# Minibinder substitutions against a PRC-barrel domain-containing protein

Target sequence: MVSMLAEITELYDTKVYSDKGILIGAVKDIILDTDEQSIYGLYIENTNQDLVEGGSAISIPFRWIKAVGEIILLKKFPQKVKVPQTKDEI

Starting binder: QPPPKKVYKLGAGWRAFVVYDPDRPSRPKLDYVVDPNGNVYTDLKEAAKRGLYAPPKRVIFLPPDDD

The two are predicted to dock like this:
């Protein structure tokens, strides 16, 4: 029952790896939930195009984190994240 | 997946401090944030009024309960 105080913003620029050890990108910012007074997720802006369509920015839920050290390892990540199709195609 | 409501990027110059269990690092509890001038906020609604930003519209929010 030991709680640790940490500056979560020290995670900026930390590399995030999928559960298969594939680099997803680096933490660019933290997303907060003001209603829950909580950390919503890790914001990654320039993502690995092999894993995220178009290199799109993503928010990874904190619940997906398996381990935090010199890098962040996730316990899961989809094989491919696709950009949601907007209604009106151009 | 609709975008979450009431979420904000922390942004440049802000610092955030959490309490977490090292055995469960995926569940941090937010303790406080500090703005670029050193002011401390324990209420994120007040911090948002002082300068947090909404995330860009094109961010893909991965679902938190996808077991």
């Amino acid at each position: 029952m030991v709680s640790m105080l940490a500056e979560i913003t020290e995670l900026y620029d930390t590399k995030v790896y999928s559960d298969k050890g594939i680099l997803i990108g680096a933490v660019k910012d933290i997303i907060l939930d003001t209603d829950e007074q909580s950390i919503y997720g890790l914001y990654i802006e320039n993502t690995n195009q092999d894993l995220v369509e178009g290199g799109s920015a993503i928010s990874i839920p904190f619940r997906w984190i398996k381990a935090v050290g010199e890098i962040i390892l996730l316990k899961k990540f989809p094989q491919k994240v696709k950009v949601p199709q907007t209604k009106d195609e151009i | 997946q609709p975008p979450p409501k009431k979420v904000y990027k922390l942004g440049a110059g802000w610092r955030a401090f959490v309490v977490y269990d090292p055995d469960r690092p995926s569940r941090p509890k937010l303790d406080y944030v500090v703005d670029p001038n050193g002011n401390v906020y324990t209420d994120l609604k007040e911090a948002a009024k002082r300068g947090l930003y909404a995330p860009p519209k094109r961010v893909i929010f991965l679902p938190p309960d996808d077991d």

All structures and binding outcomes here are computed, with nothing measured experimentally.

## Val18→Ala and Asp66→Glu

What happens when binder strand 2 gets a smaller side chain and the tail a longer one? Predicted binding is about the same, so the starting binder remains the template. Ala18 stops packing against target Ala6 and Ile39 but keeps its backbone hydrogen bond to Ala6. Glu66 still bonds to target Lys76.

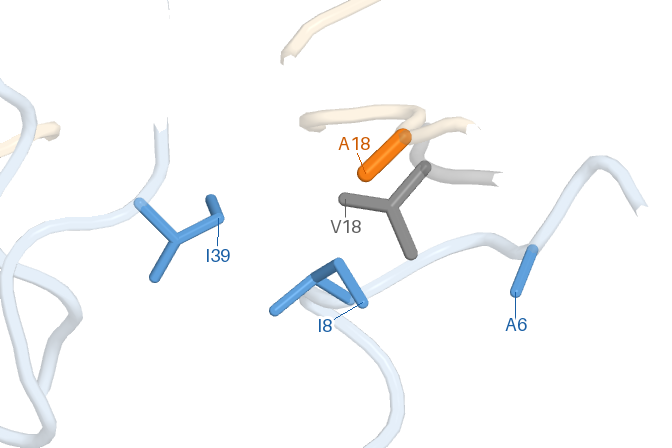
Val18→Ala beside target Ala6, Ile8 and Ile39, with the old side chain gray, the new orange and target residues blue. Here and below, any dashes link polar atoms that lie close in one sampled model; some don't hold up in repeat predictions, and the text doesn't count them.

## Val18→Ile and Ala48→Ile

Does extra hydrophobic bulk help? The modelled interaction hardly changes. Ile18 has the same partners as valine, while Ile48 in the helix gains a contact with target Thr34 and binder Lys45 loses one.

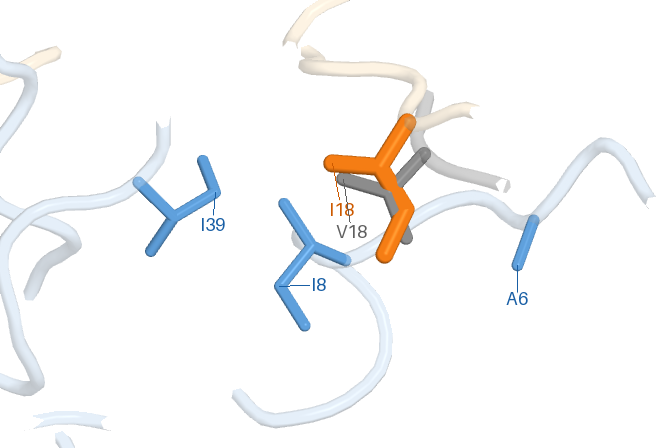
Val18→Ile beside target Ala6, Ile8 and Ile39.

## Tyr20→Glu and Arg58→Trp

How do these loop substitutions fare? Predicted binding is far weaker. Tyr20 lay against target Met4 and Ala6, a nonpolar patch that may suit glutamate poorly, whereas Arg58 only grazed the target. The new complex cannot be modelled reliably, leaving the cause uncertain.

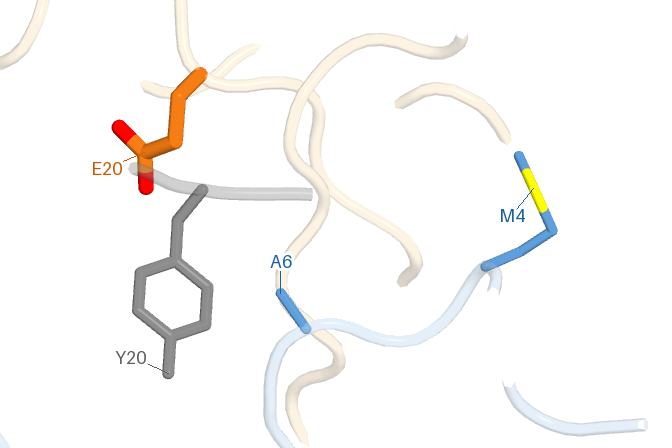
Tyr20→Glu with target Met4 and Ala6.

## Lys6→His and Phe17→Trp

What do two new rings contribute? They leave predicted binding about level. His6 adds a hydrogen bond to target Asp33, and Trp17 spreads from target Glu7 onto Leu5 and Ala6, without evident benefit.

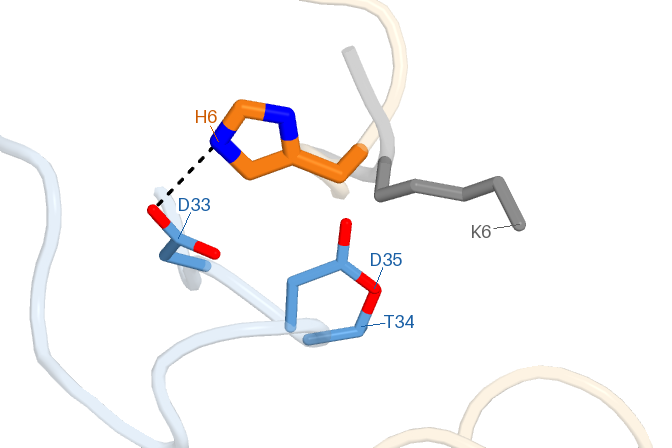
Lys6→His near target Asp33, Thr34 and Asp35.

## Phe17→Trp and Asp66→Gly

What if that tryptophan accompanies a more flexible tail? The modelled interaction holds steady. Trp17 again covers more surface, and Gly66 loses the bond to target Lys76, which appears dispensable.

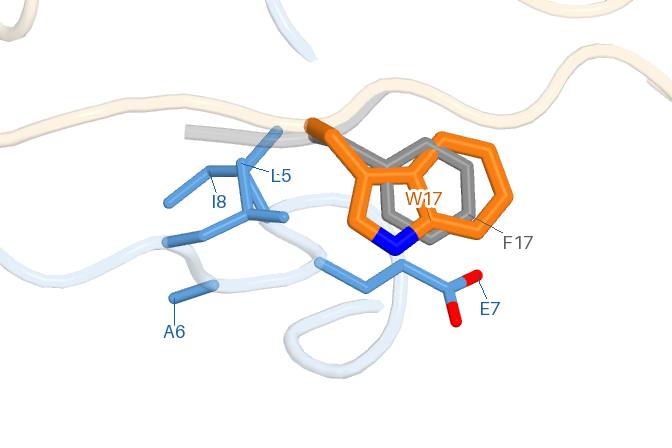
Phe17→Trp along target Leu5 to Ile8.

## Leu30→Val and Leu44→Ser

What follows from shrinking two leucines? Predicted binding is stronger, and this variant becomes the template. In strand 3, Leu30 touched only target Gln37; Val30 bonds to its backbone and also meets target Ser38 and Ile39. Valine's preference for strands may help this pairing. In the helix, Ser44 gives up packing against target Leu32 and Gln37 but adds a hydrogen bond to the latter. Neither substitution is tested alone.

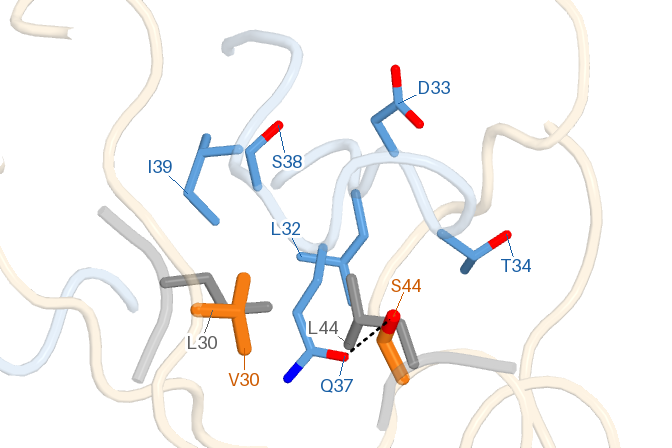
Leu30→Val and Leu44→Ser among target Leu32, Thr34, Gln37, Ser38 and Ile39.

## Arg15→Tyr and Ala16→Trp

How does strand 2 respond to two more aromatics? The modelled interaction gets much weaker. Tyr15 still touches target Glu7 but loses arginine's salt bridge. Trp16 keeps its backbone bond to target Ile8 and extends to target Leu32. Lost charge pairing, crowding or both could be responsible.

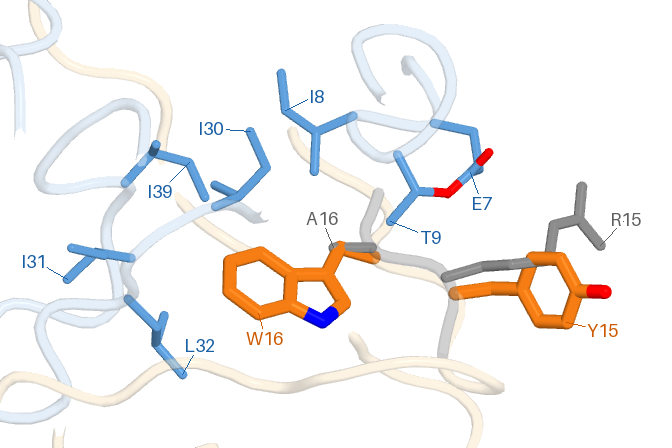
Arg15→Tyr and Ala16→Trp near target Glu7, Ile8, Thr9 and Leu32.

## Lys5→Glu and Val30→Ile

Do a charge reversal and an extra carbon matter? Predicted binding barely moves. Position 5 has no lasting target contact either way. Ile30, β-branched like valine, preserves the backbone pairing and also reaches target Leu32.

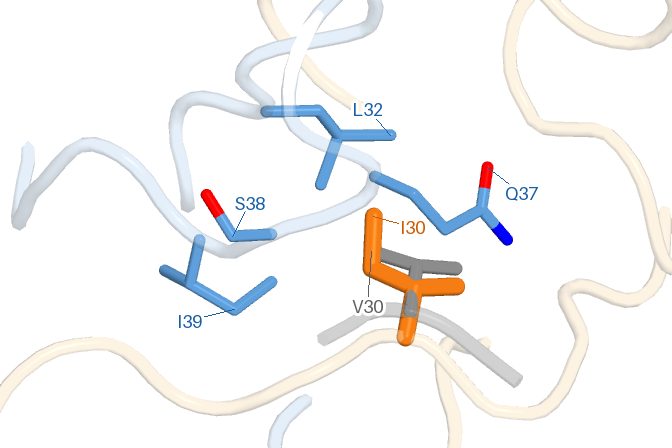
Val30→Ile beside target Leu32, Gln37, Ser38 and Ile39.

## Tyr8→Met and Arg27→Asn

What comes of removing a ring and a charge? The pair is predicted to weaken binding. In strand 1, Met8 retains tyrosine's contacts with target Leu32 and Thr34. Loop residue Asn27 loses salt bridges to target Asp33 and Glu36, although the more visible loss need not be the cause.

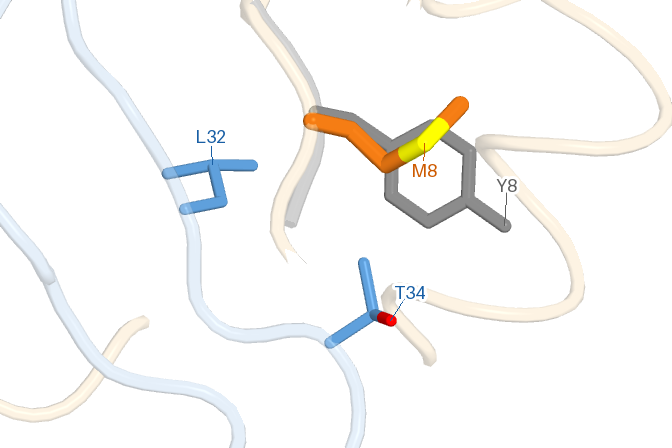
Tyr8→Met beside target Leu32 and Thr34.

## Gln1→Gly and Tyr53→Phe

Does trimming the N-terminal side chain and a loop hydroxyl register? The modelled interaction gets stronger, and both substitutions join the template. Phe53 settles against target Leu32, where tyrosine had no stable contact, plausibly because a less polar ring suits leucine. Position 1 stays off the interface, though its contribution cannot be excluded.

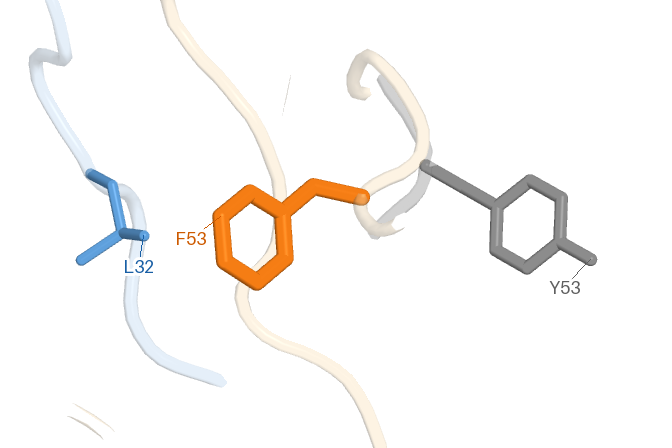
Tyr53→Phe beside target Leu32.

## Asp21→Thr and Arg27→Tyr

What if two charged loop residues turn neutral? Predicted binding stays much the same. Thr21 only brushes target Ser3. Tyr27 exchanges both salt bridges for a hydrogen bond to target Arg63, suggesting those bridges are replaceable.

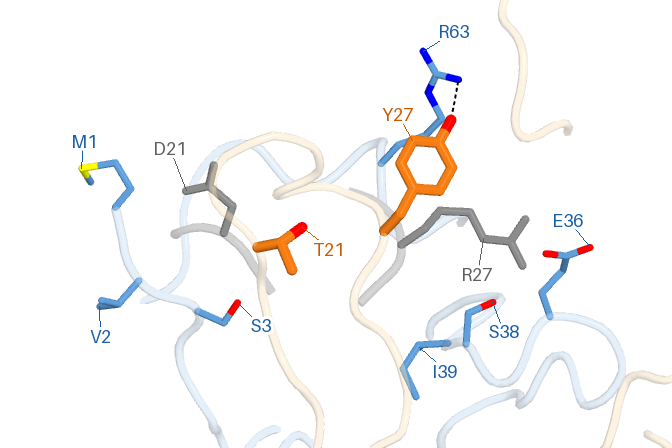
Asp21→Thr and Arg27→Tyr with target Ser3, Glu36 and Arg63.

## Val18→Ala and Pro64→Leu

How does Ala18 fare alongside a leucine in the tail? The modelled interaction is essentially unchanged. Ala18 again sheds packing while keeping its backbone bond, and Leu64 loses proline's backbone hydrogen bond to target Arg63.

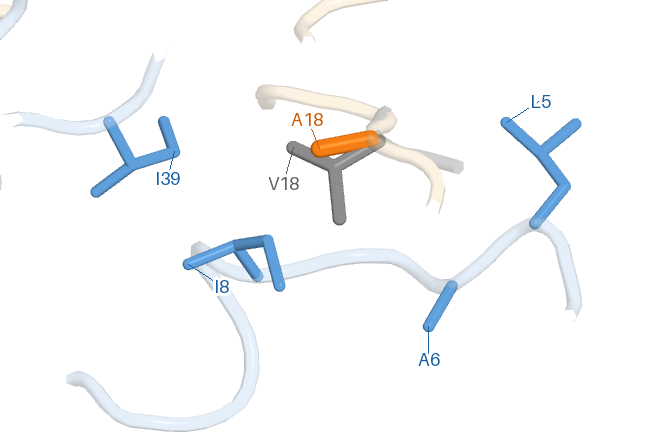
Val18→Ala near target Leu5, Ala6, Ile8 and Ile39.

## Leu10→Arg and Val30→Leu

What do a new loop charge and a restored leucine do? They are predicted to weaken binding greatly. Arg10 leaves target Leu32 for Thr9 and Tyr12, giving up a hydrophobic contact. Leu30 keeps the backbone pairing but trades target Ile39 for Leu32. Either change could contribute.

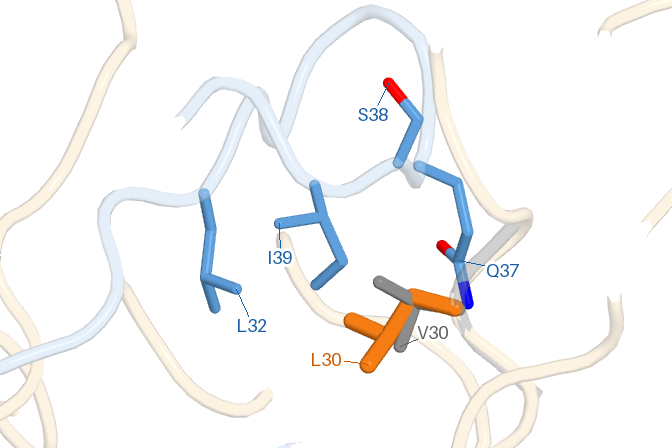
Val30→Leu beside target Leu32, Gln37, Ser38 and Ile39.

## Asp21→Leu and Phe61→Ile

Do aliphatic side chains suit these loops? Predicted binding is comparable to the template's. Leu21 scarcely reaches the target, and Ile61 keeps phenylalanine's contacts with target Tyr40 and Ser59, so the ring seems optional.

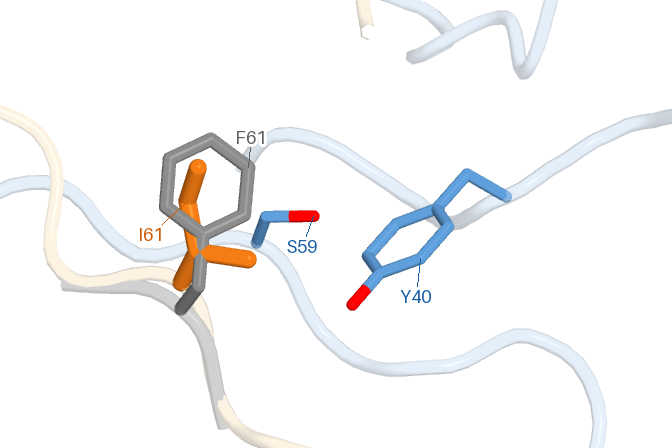
Phe61→Ile beside target Tyr40 and Ser59.

## Lys9→Arg and Leu10→Lys

How do adjacent positive charges fare where strand 1 ends? Predicted binding is far weaker. Arg9 gains a salt bridge to target Asp29, while Lys10 still touches target Leu32 and bonds to Tyr12. Those contacts do not explain the drop, but two large losses with a cation at position 10 suggest that it favors a nonpolar residue.

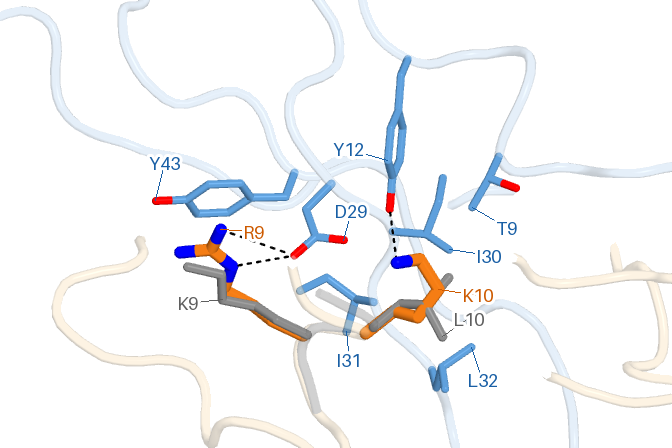
Lys9→Arg and Leu10→Lys among target Tyr12, Asp29, Leu32 and Tyr43.

## Pro2→Ile and Leu62→Ser

What results from a substitution near each end? The modelled interaction gets weaker. Position 2 remains unengaged. Leu62 nestled among target Pro61, Trp64, Phe77 and Val81; small, polar serine loses nearly all that packing and the backbone bond to target Ser59, probably explaining the decline.

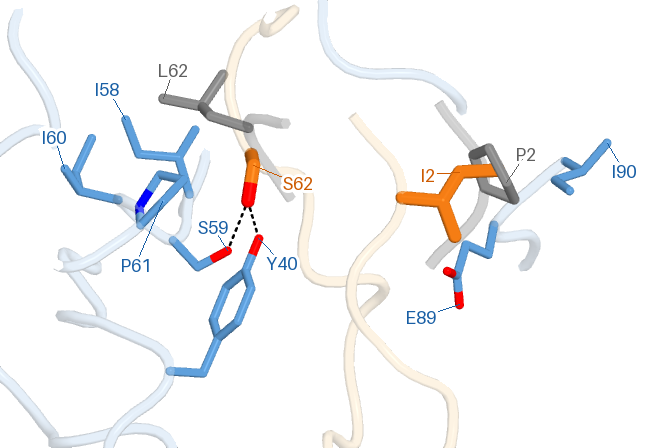
Pro2→Ile and Leu62→Ser with target Tyr40, Ser59 and Pro61.

## Ile60→Val and Asp65→Gly

Do smaller side chains in the tail make a difference? Little changes in predicted binding. Val60 packs less widely but keeps its backbone bonds to target Ala57 and Ser59. Gly65 drops a salt bridge to target Arg63 at no apparent cost.

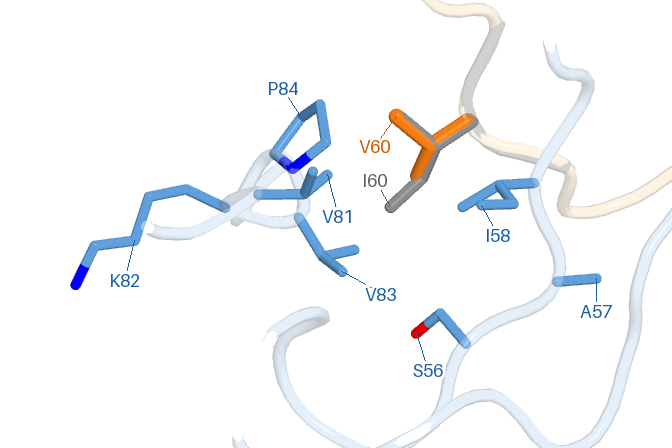
Ile60→Val near target Ala57, Val81, Val83 and Pro84.

## Val19→Arg and Ser44→Leu

What about arginine in strand 2 with leucine back in the helix? Together they are predicted to strengthen binding, and both enter the template. Where valine only skimmed the surface, Arg19 lies against target Ser3 and Leu5 and hydrogen-bonds to the Ser3 backbone. Leu44 regains packing with target Leu32, Thr34 and Gln37. Both plausibly contribute.

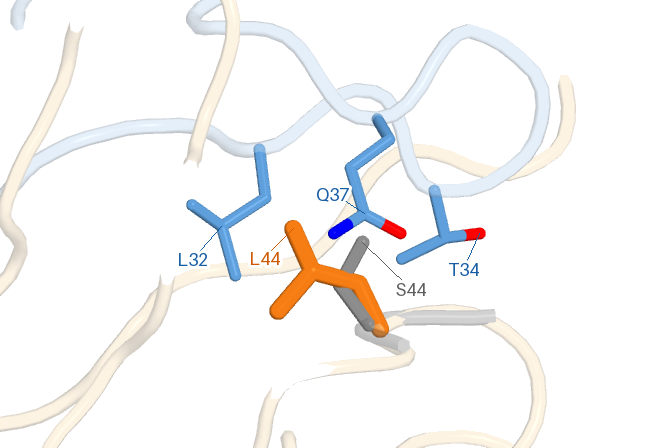
Ser44→Leu beside target Leu32, Thr34 and Gln37.

## Tyr8→Leu and Val59→Pro

How do a strand leucine and a loop proline perform? Predicted binding is weaker. Leu8 keeps its backbone bond but loses target Thr34, and Pro59 loses valine's contact with target Ser59. Both variants lacking Tyr8 fare worse, hinting that its ring matters, though each carries another substitution.

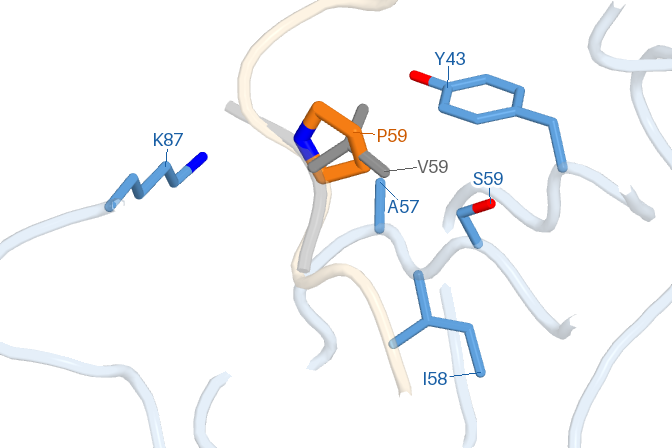
Val59→Pro near target Tyr43, Ala57, Ile58 and Ser59.

## What this target wants from a binder

The best design carries Gln1→Gly, Val19→Arg, Leu30→Val and Tyr53→Phe, with Leu44 restored. Its predicted binding is far stronger than the starting binder's.

Final sequence: GPPPKKVYKLGAGWRAFVRYDPDRPSRPKVDYVVDPNGNVYTDLKEAAKRGLFAPPKRVIFLPPDDD

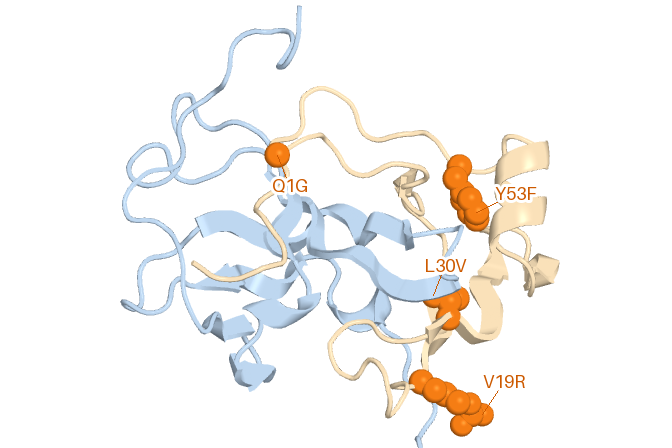
The final complex, with the target pale blue, the binder pale orange and side chains differing from the start as orange spheres.

The predictions favor a binder that pairs backbones with the target through positions 6, 8, 10, 16, 18, 28, 30, 60 and 62. Around that framework, they favor nonpolar Leu10, Leu44 and Phe53 against target Leu32, leucine at 62 beside target Trp64 and Phe77, and valine or isoleucine at 30. They also support tyrosines at 8 and 20, a small residue at 16, Arg15 facing target Glu7 and Arg19 reaching target Ser3. Binder positions 18, 61 and 64 to 66 appear tolerant.

Because substitutions come in pairs, these preferences are inferences. The predictions argue against positive charge at 10, aromatics at both 15 and 16, glutamate at 20 with tryptophan at 58, and a small polar residue at 62.